# Mutating an antibody Fv against ribosomal protein bS6

Target, small ribosomal subunit protein bS6 from Tremblaya princeps: MTYYDIAYIVDPRSQDPASLESDITRHVTACGGVVHGLENWGVTVLAYPVNGATRAVRCQAGIECHSRALSSIRRTLAHSALRHLVMKRRRNITDALLLALRAGAEGNSPRRRK

Starting Fv: VH: QVQLVQSGAEVKKPGSSVKVSCKASGYTSDKDVDNWVRQAPGQGLEWMGRIIPKYGSTDYNGKFKGRVTITADKSTSTAYMELSSLRSEDTAVYYCARGINYNSYFEYWGQGTLVTVSS VL: DIVMTQTPLSLPVTPGEPASISCRSSKSVLDVFGALELYWYLQKPGQSPQLLIYQATERYSGVPDRFSGSGSGTDFTLKISRVEAEDVGVYYCAQGLELPFTFGGGTKVEIK

Here is the predicted structure of the unmutated complex.
């Protein structure tokens, strides 16, 4: 089992953030994993429109699961979220939640949010 | 709305410690982040650190080399910043500043607390 | 640490005229959510700082519409379309992307 931190944004007019949290939880628990935390960080303004949205709800999930389960979670987020980023973490759910406040400006890093 | 009221001015000797309080009133949440920022006379703003009361987690500016301790008492809506091993260059106005719902911008500021460190 | 560089250091203005303040960050302040973590504060004489602009372009509640923020990546601008006497003070840009949070050196706006 590996710890993952998932940062994602949702257009609340087309996707209910709570429903997406439930979907993530279902995929994690179906594979014997654990959801360590789910945070709704509220609305933020985007620097540029994403699929026509200029505002989005910031969300974060701290999970523990097998890497096999992660493909289902990535697929769900690719379909339902405006953007997402999955990062592998050592054990510390508090660090995962704090990452949203320290999110790097690694513009050259390979990321799936695009 | 939120008001932040800080403890009064202090005069301290080098080598001592100071503890400044910041009491919040109005609508508050344990997801509201308590930050501390100082301003030496005639100088700019310098971030010192923060506490996230929901998780009890703290982050400090490494410039202070462990001299800063930030705490919060959720039952009284009061945050504290303690600066130890005071030096004359620590003479400054110390502000508490609040980021609402984890924001890293500070929507509310206390009135400031002048700490003077002199022999 | 992200270094925030403001220009000019001092900006004497005639009332009713526009003013423009530049802020450059040593690296991009775009976060993983797609938001710019770039802010503007005003410290009026004898007062605590107050938030003017968050996320580069958004006016905080109660801030007059003569204030506007713009920019992208590492280069940001605060504009005042017509300076008023109450706009005197020191303007600071700040980044909230990475710890430690950092401020620009300030720009003193004063009436000439």
């Amino acid at each position: 089992m590996t710890y993952y931190d998932i940062a994602y944004i949702v257009d609340p007019r087309s996707q209910d953030p709570a429903s997406l949290e439930s979907d993530i939880t279902r995929h994690v628990t179906a594979c014997g994993g654990v959801v360590h935390g789910l945070e709704n960080w509220g609305v933020t303004v985007l620097a540029y429109p994403v699929n026509g949205a200029t505002r989005a709800v910031r969300c974060q999930a701290g999970i523990e699961c097998h890497s096999r389960a992660l493909s289902s979670i990535r697929r769900t987020l690719a379909h339902s979220a405006l953007r997402h980023l999955v990062m592998k973490r050592r054990r510390n759910i508090t660090d995962a939640l704090l990452l949203a406040l320290r999110a790097g400006a690694e513009g050259n890093s390979p990321r799936r949010r695009k | 709305q939120v008001q932040l009221v800080q403890s009064g001015a202090e005069v301290k000797k080098p080598g001592s410690s100071v503890k400044v309080s910041c009491k919040a009133s109005g609508y508050t949440s344990d997801k509201d982040v308590d930050n501390w920022v100082r301003q030496a006379p005639g100088q700019g703003l310098e971030w010192m650190g923060r506490i996230i009361p929901k998780y009890g987690s703290t982050d400090y500016n490494g410039k202070f080399k462990g001299r800063v301790t930030i705490t919060a008492d959720k039952s009284t809506s009061t945050a504290y910043m303690e600066l130890s091993s005071l030096r004359s260059e620590d003479t400054a106005v110390y502000y508490c500043a609040r980021g609402i719902n984890y924001n890293s911008y500070f929507e509310y500021w206390g009135q400031g607390t002048l700490v003077t460190v002199s022999s | 640490d992200i270094v925030m560089t403001q220009t000019p250091l001092s900006l004497p203005v005639t009332p009713g005229e526009p003013a423009s303040i530049s802020c450059r960050s040593s690296k991009s302040v775009l976060d993983v959510f797609g938001a710019l973590e770039l802010y503007w504060y005003l410290q009026k004489p004898g007062q605590s700082p107050q938030l003017l602009i968050y996320q580069a372009t958004e006016r905080y509640s109660g801030v007059p519409d003569r204030f506007s923020g713009s920019g992208s990546g590492t280069d940001f601008t605060l504009k005042i379309s017509r300076v008023e006497a109450e706009d005197v003070g020191v303007y600071y840009c700040a980044q909230g992307l990475e710890l430690p949070f950092t401020f620009g050196g300030g720009t003193k706006v004063e009436i000439k």

The site includes strand residues such as Ile9, Glu39, Trp41 and Arg58, a loop around Ala47, a helix around Leu98 and the tail at Arg111 to Arg113. All structures and effects here come from computer modelling, so real binding may differ.

Numbering is sequential along each chain. Binder residues carry VH or VL, and unprefixed residues are the target's. Each mutant is built on and compared with the incumbent, the best design so far.

## VH Tyr102Gln + VL Ala35Ile

What do these CDR-H3 and CDR-L1 mutations do?

Prediction: They are strongly deleterious. VH Tyr102 packed on Trp41 and VL Ala35 grazed Thr44, but the mutant has no reliable pose. Lost ring packing or crowding by isoleucine could be responsible.

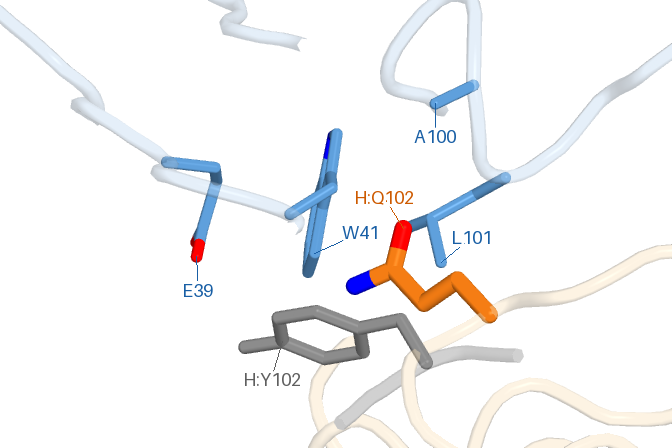
VH Tyr102Gln near Glu39 and Trp41, with the old side chain gray, the new orange and target residues blue. Dashes in these pictures mark polar contacts in a single prediction; the discussion ignores those that don't recur across predictions.

## VL Leu30Ser + VL Leu97Trp

How does shrinking one leucine and enlarging another fare?

Prediction: The mutant ranks far lower. VL Leu30 skimmed Ala47 and VL Leu97 lay against Ala103 and Ala105. Tryptophan may be too bulky, but no dependable pose remains to show it.

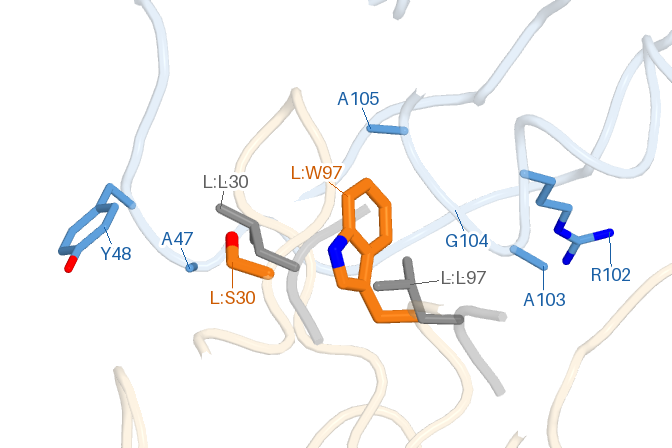
VL Leu30Ser and VL Leu97Trp with Ala47, Tyr48, Ala103 and Ala105.

## VH Thr58Tyr + VL Leu97Asn

What follows from these CDR-H2 and CDR-L3 changes?

Prediction: They are beneficial, giving a new incumbent. The pose shifts, and VL Asn97 trades leucine's packing for a backbone hydrogen bond with Gly104. VL Leu99 and VL Phe101 engage Ala103. VH 58 has no steady contact before or after.

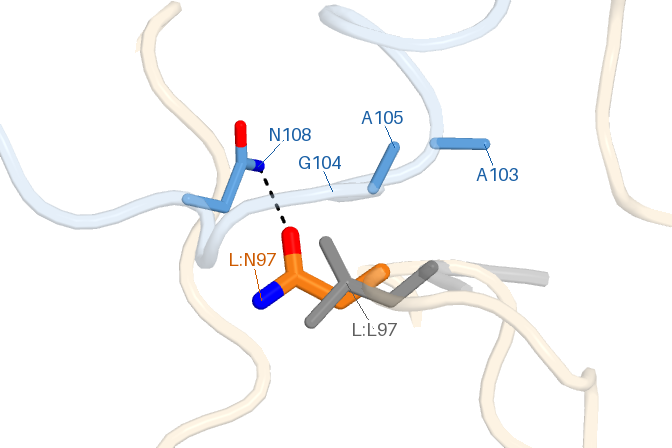
VL Leu97Asn beside Ala103, Gly104 and Ala105.

## VH Tyr55Asn + VL Leu36Asp

How do smaller, polar residues fare here?

Prediction: They impair binding. VH 55 loses its hydrogen bond to Glu39 and packing on Asp95 and Leu99, while VL 36 loosens against Ala47. A new salt bridge from VH Lys31 to Glu39 apparently cannot compensate.

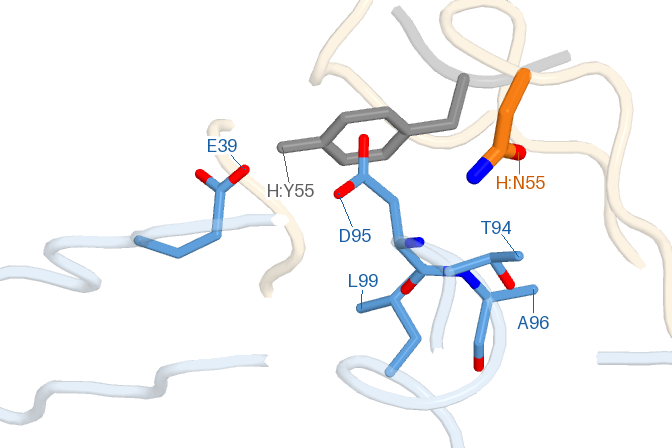
VH Tyr55Asn near Glu39, Asp95 and Leu99.

## VH Gly56Asp + VL Gly34Met

What happens when two glycines acquire side chains?

Prediction: The complex is stabilized, and this mutant becomes the incumbent. VL Met34 keeps the backbone hydrogen bond with Ala47 and adds packing on Tyr48, Val50 and Arg83, plausibly burying more surface. Neither residue at VH 56 makes steady contact.

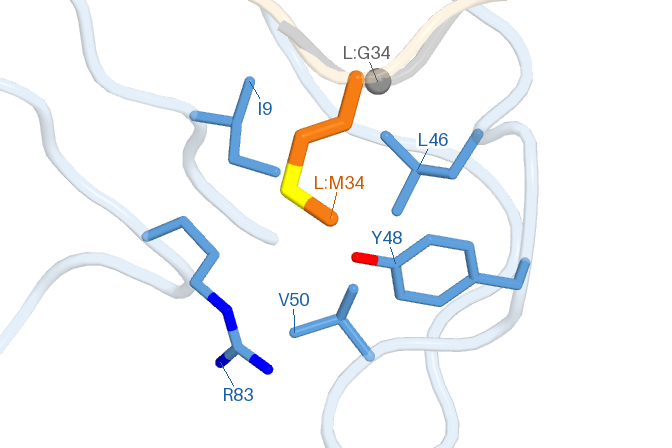
VL Gly34Met among Tyr48, Val50 and Arg83.

## VH Tyr102Asn

What does asparagine do at this CDR-H3 position?

Prediction: It improves binding and is carried forward. VH 102 still packs on Trp41 but loses a backbone hydrogen bond to Arg102. The gain may come from neighbors: VH Lys31 now packs on Trp41, and VH Asn101 bonds to the Asn40 backbone.

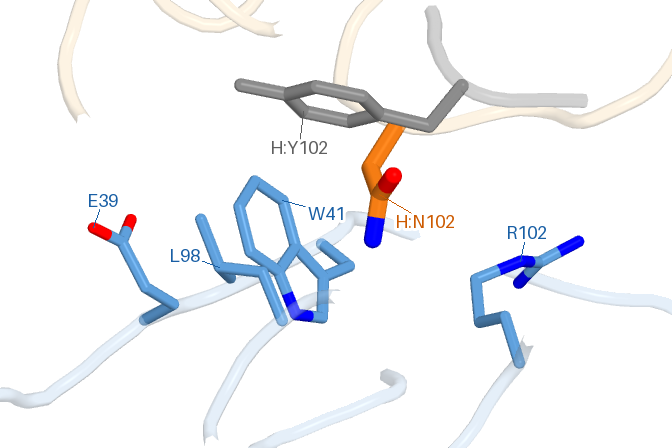
VH Tyr102Asn with Trp41 and Arg102.

## VH Val33Phe + VL Asn97Leu

How does this more hydrophobic pair compare?

Prediction: It ranks lower. VL Leu97 packs on Arg102 and Ala103, where asparagine only brushed Arg102, and VH 33 still lacks steady contact. The cost may be indirect, as VH Lys31 loses its Glu39 salt bridge and VH Asn101 its Asn40 bond.

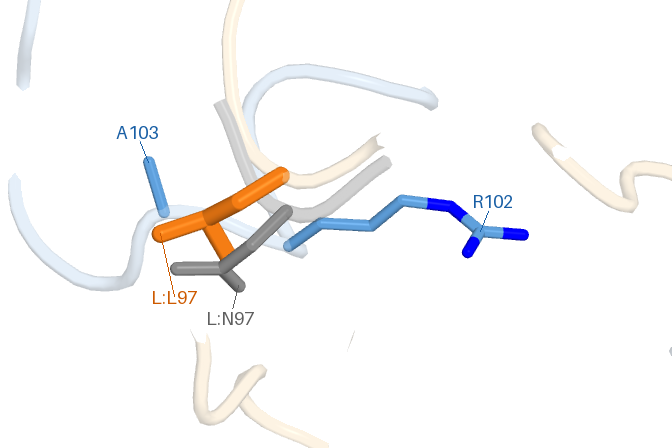
VL Asn97Leu beside Arg102 and Ala103.

## VH Arg50Ile + VH Asn102Tyr

What if tyrosine returns alongside a CDR-H2 mutation?

Prediction: The pair is a gain and becomes the incumbent. VH Tyr102 packs on Trp41 and now hydrogen-bonds to Glu39, while VH 50 loses slight contact with Leu99. In a shifted pose, VH Asp56 pairs with Arg113 and VH Tyr58 bonds to the Arg111 backbone. Removing a positive charge may admit this basic tail, though neither mutation is isolated.

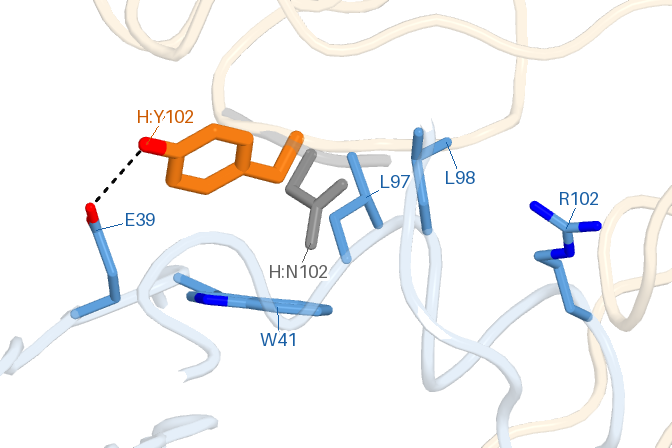
VH Asn102Tyr with Glu39 and Trp41.

## VH Ile51Pro + VH Asp59Glu

How does CDR-H2 take a proline and a longer acid?

Prediction: The complex is destabilized. VH 59 loses its salt bridge with Arg111 and VH 51 its light touch on Arg113. The pose moves, breaking VH Asp56's salt bridge and VH Tyr55's hydrogen bond. Proline may distort the backbone, or glutamate may overreach.

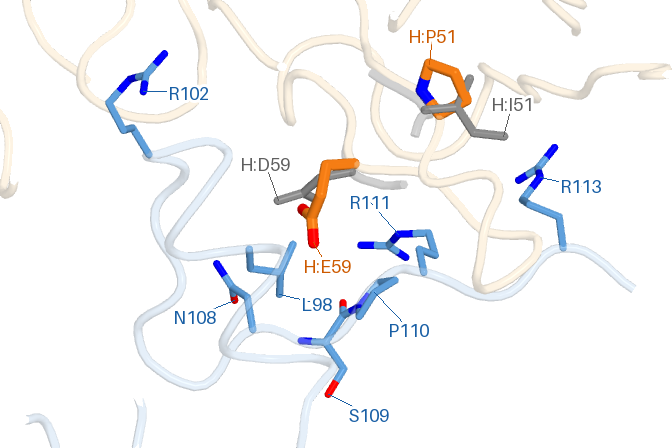
VH Ile51Pro and VH Asp59Glu near Arg111 and Arg113.

## VH Tyr55Arg + VL Ala35Pro

What do arginine and proline do here?

Prediction: They severely impair binding. VH Tyr55 bonded to Glu39 and VL Ala35 packed on Thr44, but the mutant finds no convincing pose. Arginine could suit the nearby acids, so a proline-distorted CDR-L1 is one possible, unproven cause.

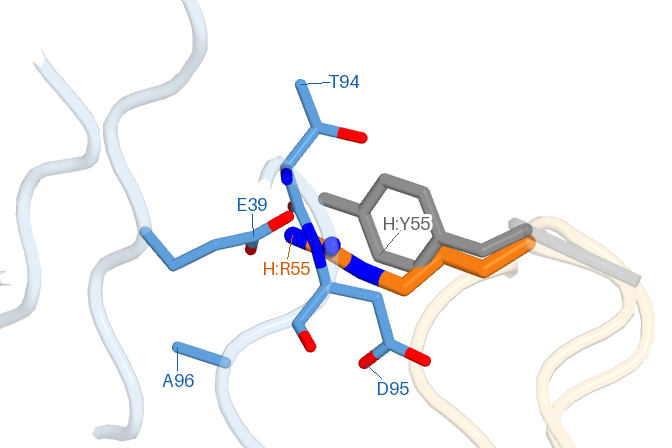
VH Tyr55Arg overlaid on the incumbent's pose, near Glu39 and Asp95.

## VH Tyr58Thr + VL Met34Gly

What comes of restoring two starting residues?

Prediction: A loss. VH Thr58 gives up tyrosine's packing along Arg111 to Arg113, and the pose shifts. VL Gly34 keeps the Ala47 backbone bond but cannot pack on Tyr48 or Arg83. Either missing side chain could matter.

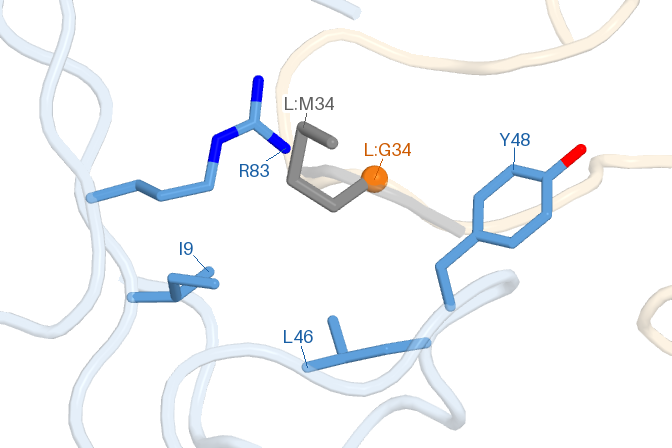
VL Met34Gly with Tyr48 and Arg83.

## VL Met34Trp + VL Gln55Met

How do these CDR-L1 and CDR-L2 mutations compare?

Prediction: They are about neutral, so the incumbent stays. VL Trp34 leaves Tyr48 but reaches Ile9, His84 and Pro110. That packing may offset VL 55's lost hydrogen bonds to Thr44 and Val45 and a looser hold on the tail.

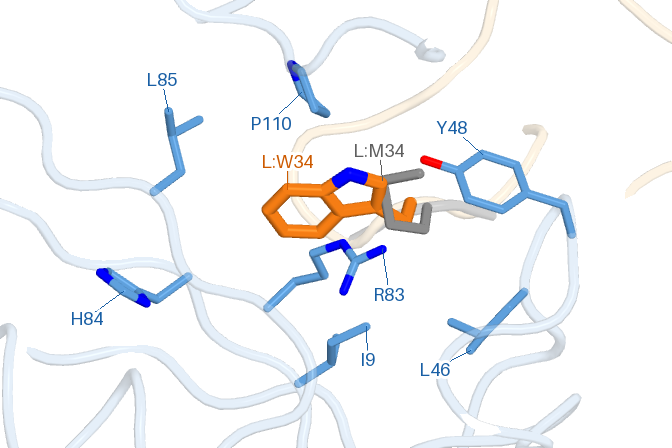
VL Met34Trp among Ile9, Tyr48, His84 and Pro110.

## VH Lys54His + VH Ser57Lys

What does relocating a CDR-H2 lysine do?

Prediction: Little changes, and the incumbent remains. VH 54 loses its Glu39 salt bridge, and VH 57 swaps hydrogen bonds to Asp95 and Arg112 for packing on Asp95 and Ala96. The pose shifts and tail contacts drop away. The contacts do not explain this tolerance.

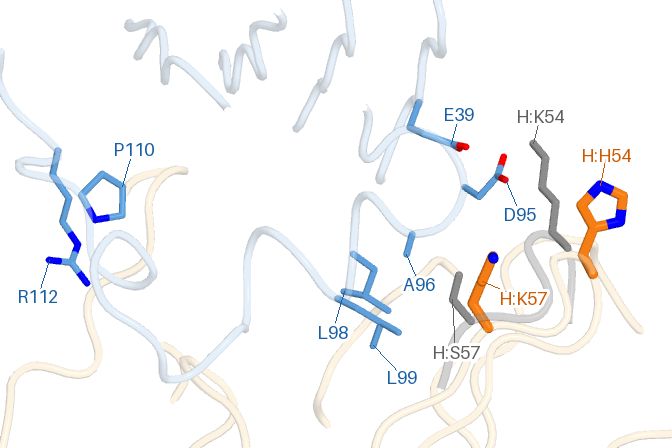
VH Lys54His and VH Ser57Lys near Glu39, Asp95 and Arg112.

## VH Asp56Asn + VL Phe33Ile

What follows from removing a charge and a ring?

Prediction: The pair is strongly deleterious. VH Asn56 replaces the Arg113 salt bridge with hydrogen bonds to its backbone. VL Ile33 keeps Ile9 and Arg58 but loses Ala7 and Trp41, perhaps covering the sheet less well.

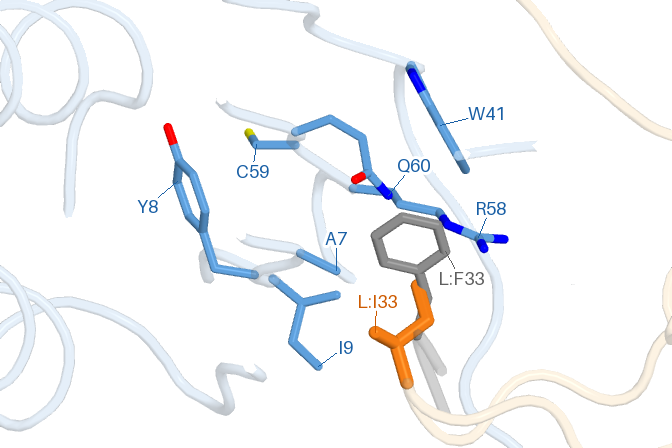
VL Phe33Ile with Ala7, Ile9, Trp41 and Arg58.

## VH Ile52Leu + VL Leu30Thr

How do these modest changes fare?

Prediction: The mutant ranks lower. VH Leu52 keeps Leu98 but loses Leu97, so isoleucine's branching may fit the helix better. VL 30 only grazes Ala47 either way, though it could support its own loop.

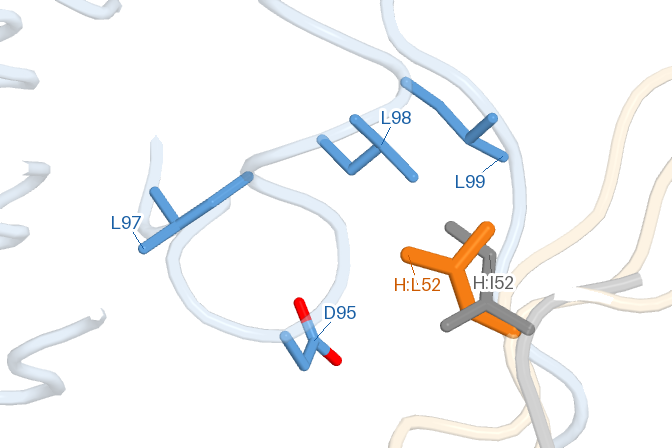
VH Ile52Leu against Leu97 and Leu98.

## VL Phe33Met

What does methionine alone do in CDR-L1?

Prediction: It destabilizes the complex. VL Met33 packs on Ala7, Tyr8 and Ile9 but leaves Trp41 and Arg58, despite a new salt bridge from VL Glu37 to Arg58. A flat ring probably suits those aromatic and cationic partners better.

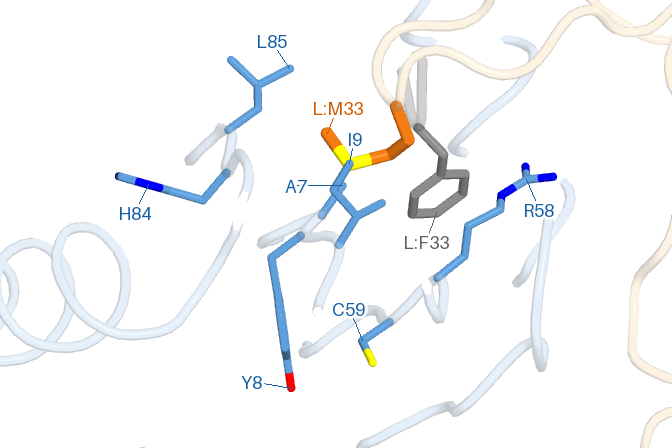
VL Phe33Met with Ala7, Tyr8, Ile9 and Arg58.

## VH Tyr55Met

What does methionine alone do in CDR-H2?

Prediction: It is roughly neutral and is not kept. Packing on Glu39 and Leu98 replaces the Glu39 hydrogen bond and Asp95 contact, and VH Asp56 loses its salt bridge. The hydroxyl appears dispensable when packing substitutes.

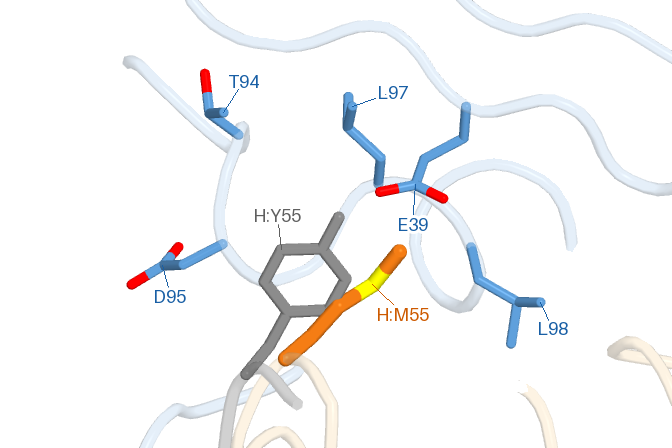
VH Tyr55Met near Glu39, Asp95 and Leu98.

## What the target wants

The best design overall: VH: QVQLVQSGAEVKKPGSSVKVSCKASGYTSDKDVDNWVRQAPGQGLEWMGIIIPKYDSYDYNGKFKGRVTITADKSTSTAYMELSSLRSEDTAVYYCARGINYNSYFEYWGQGTLVTVSS VL: DIVMTQTPLSLPVTPGEPASISCRSSKSVLDVFMALELYWYLQKPGQSPQLLIYQATERYSGVPDRFSGSGSGTDFTLKISRVEAEDVGVYYCAQGNELPFTFGGGTKVEIK

It carries VH Arg50Ile + VH Gly56Asp + VH Thr58Tyr + VL Gly34Met + VL Leu97Asn and ranks far higher than the start, with a confidently predicted interface.

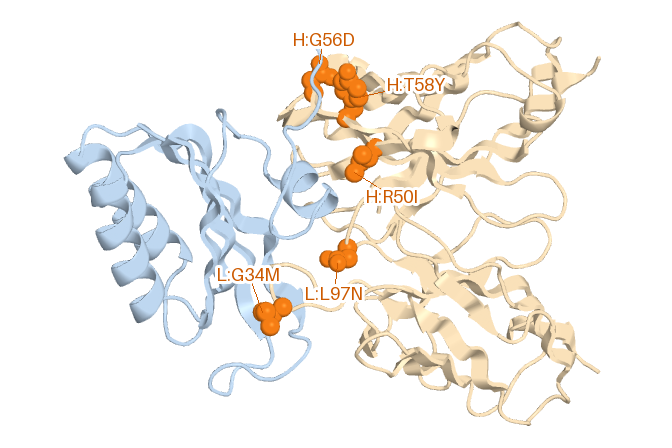
The final complex, target pale blue and binder pale orange, with side chains that differ from the start as orange spheres.

On the sheet, the predictions favor phenylalanine at VL 33 against Ile9, Trp41 and Arg58, and a large hydrophobic residue at VL 34 near Arg83. Trp41 is met by VH 102, where the preference for tyrosine or asparagine seems to depend on context. VH 55 takes tyrosine or methionine beside Glu39, and isoleucine at VH 52 suits the helix.

For the basic tail, the favored design offers aspartates at VH 56 and VH 59, tyrosine at VH 58 and no positive charge at VH 50, although the VH 56 salt bridge can be lost at little predicted cost.

The clearest thing to avoid is losing the ring at VL 33. On evidence from paired mutations only, the predictions also disfavor isoleucine or proline at VL 35, proline at VH 51, replacing VL Leu30, and bulky hydrophobic residues at VL 97.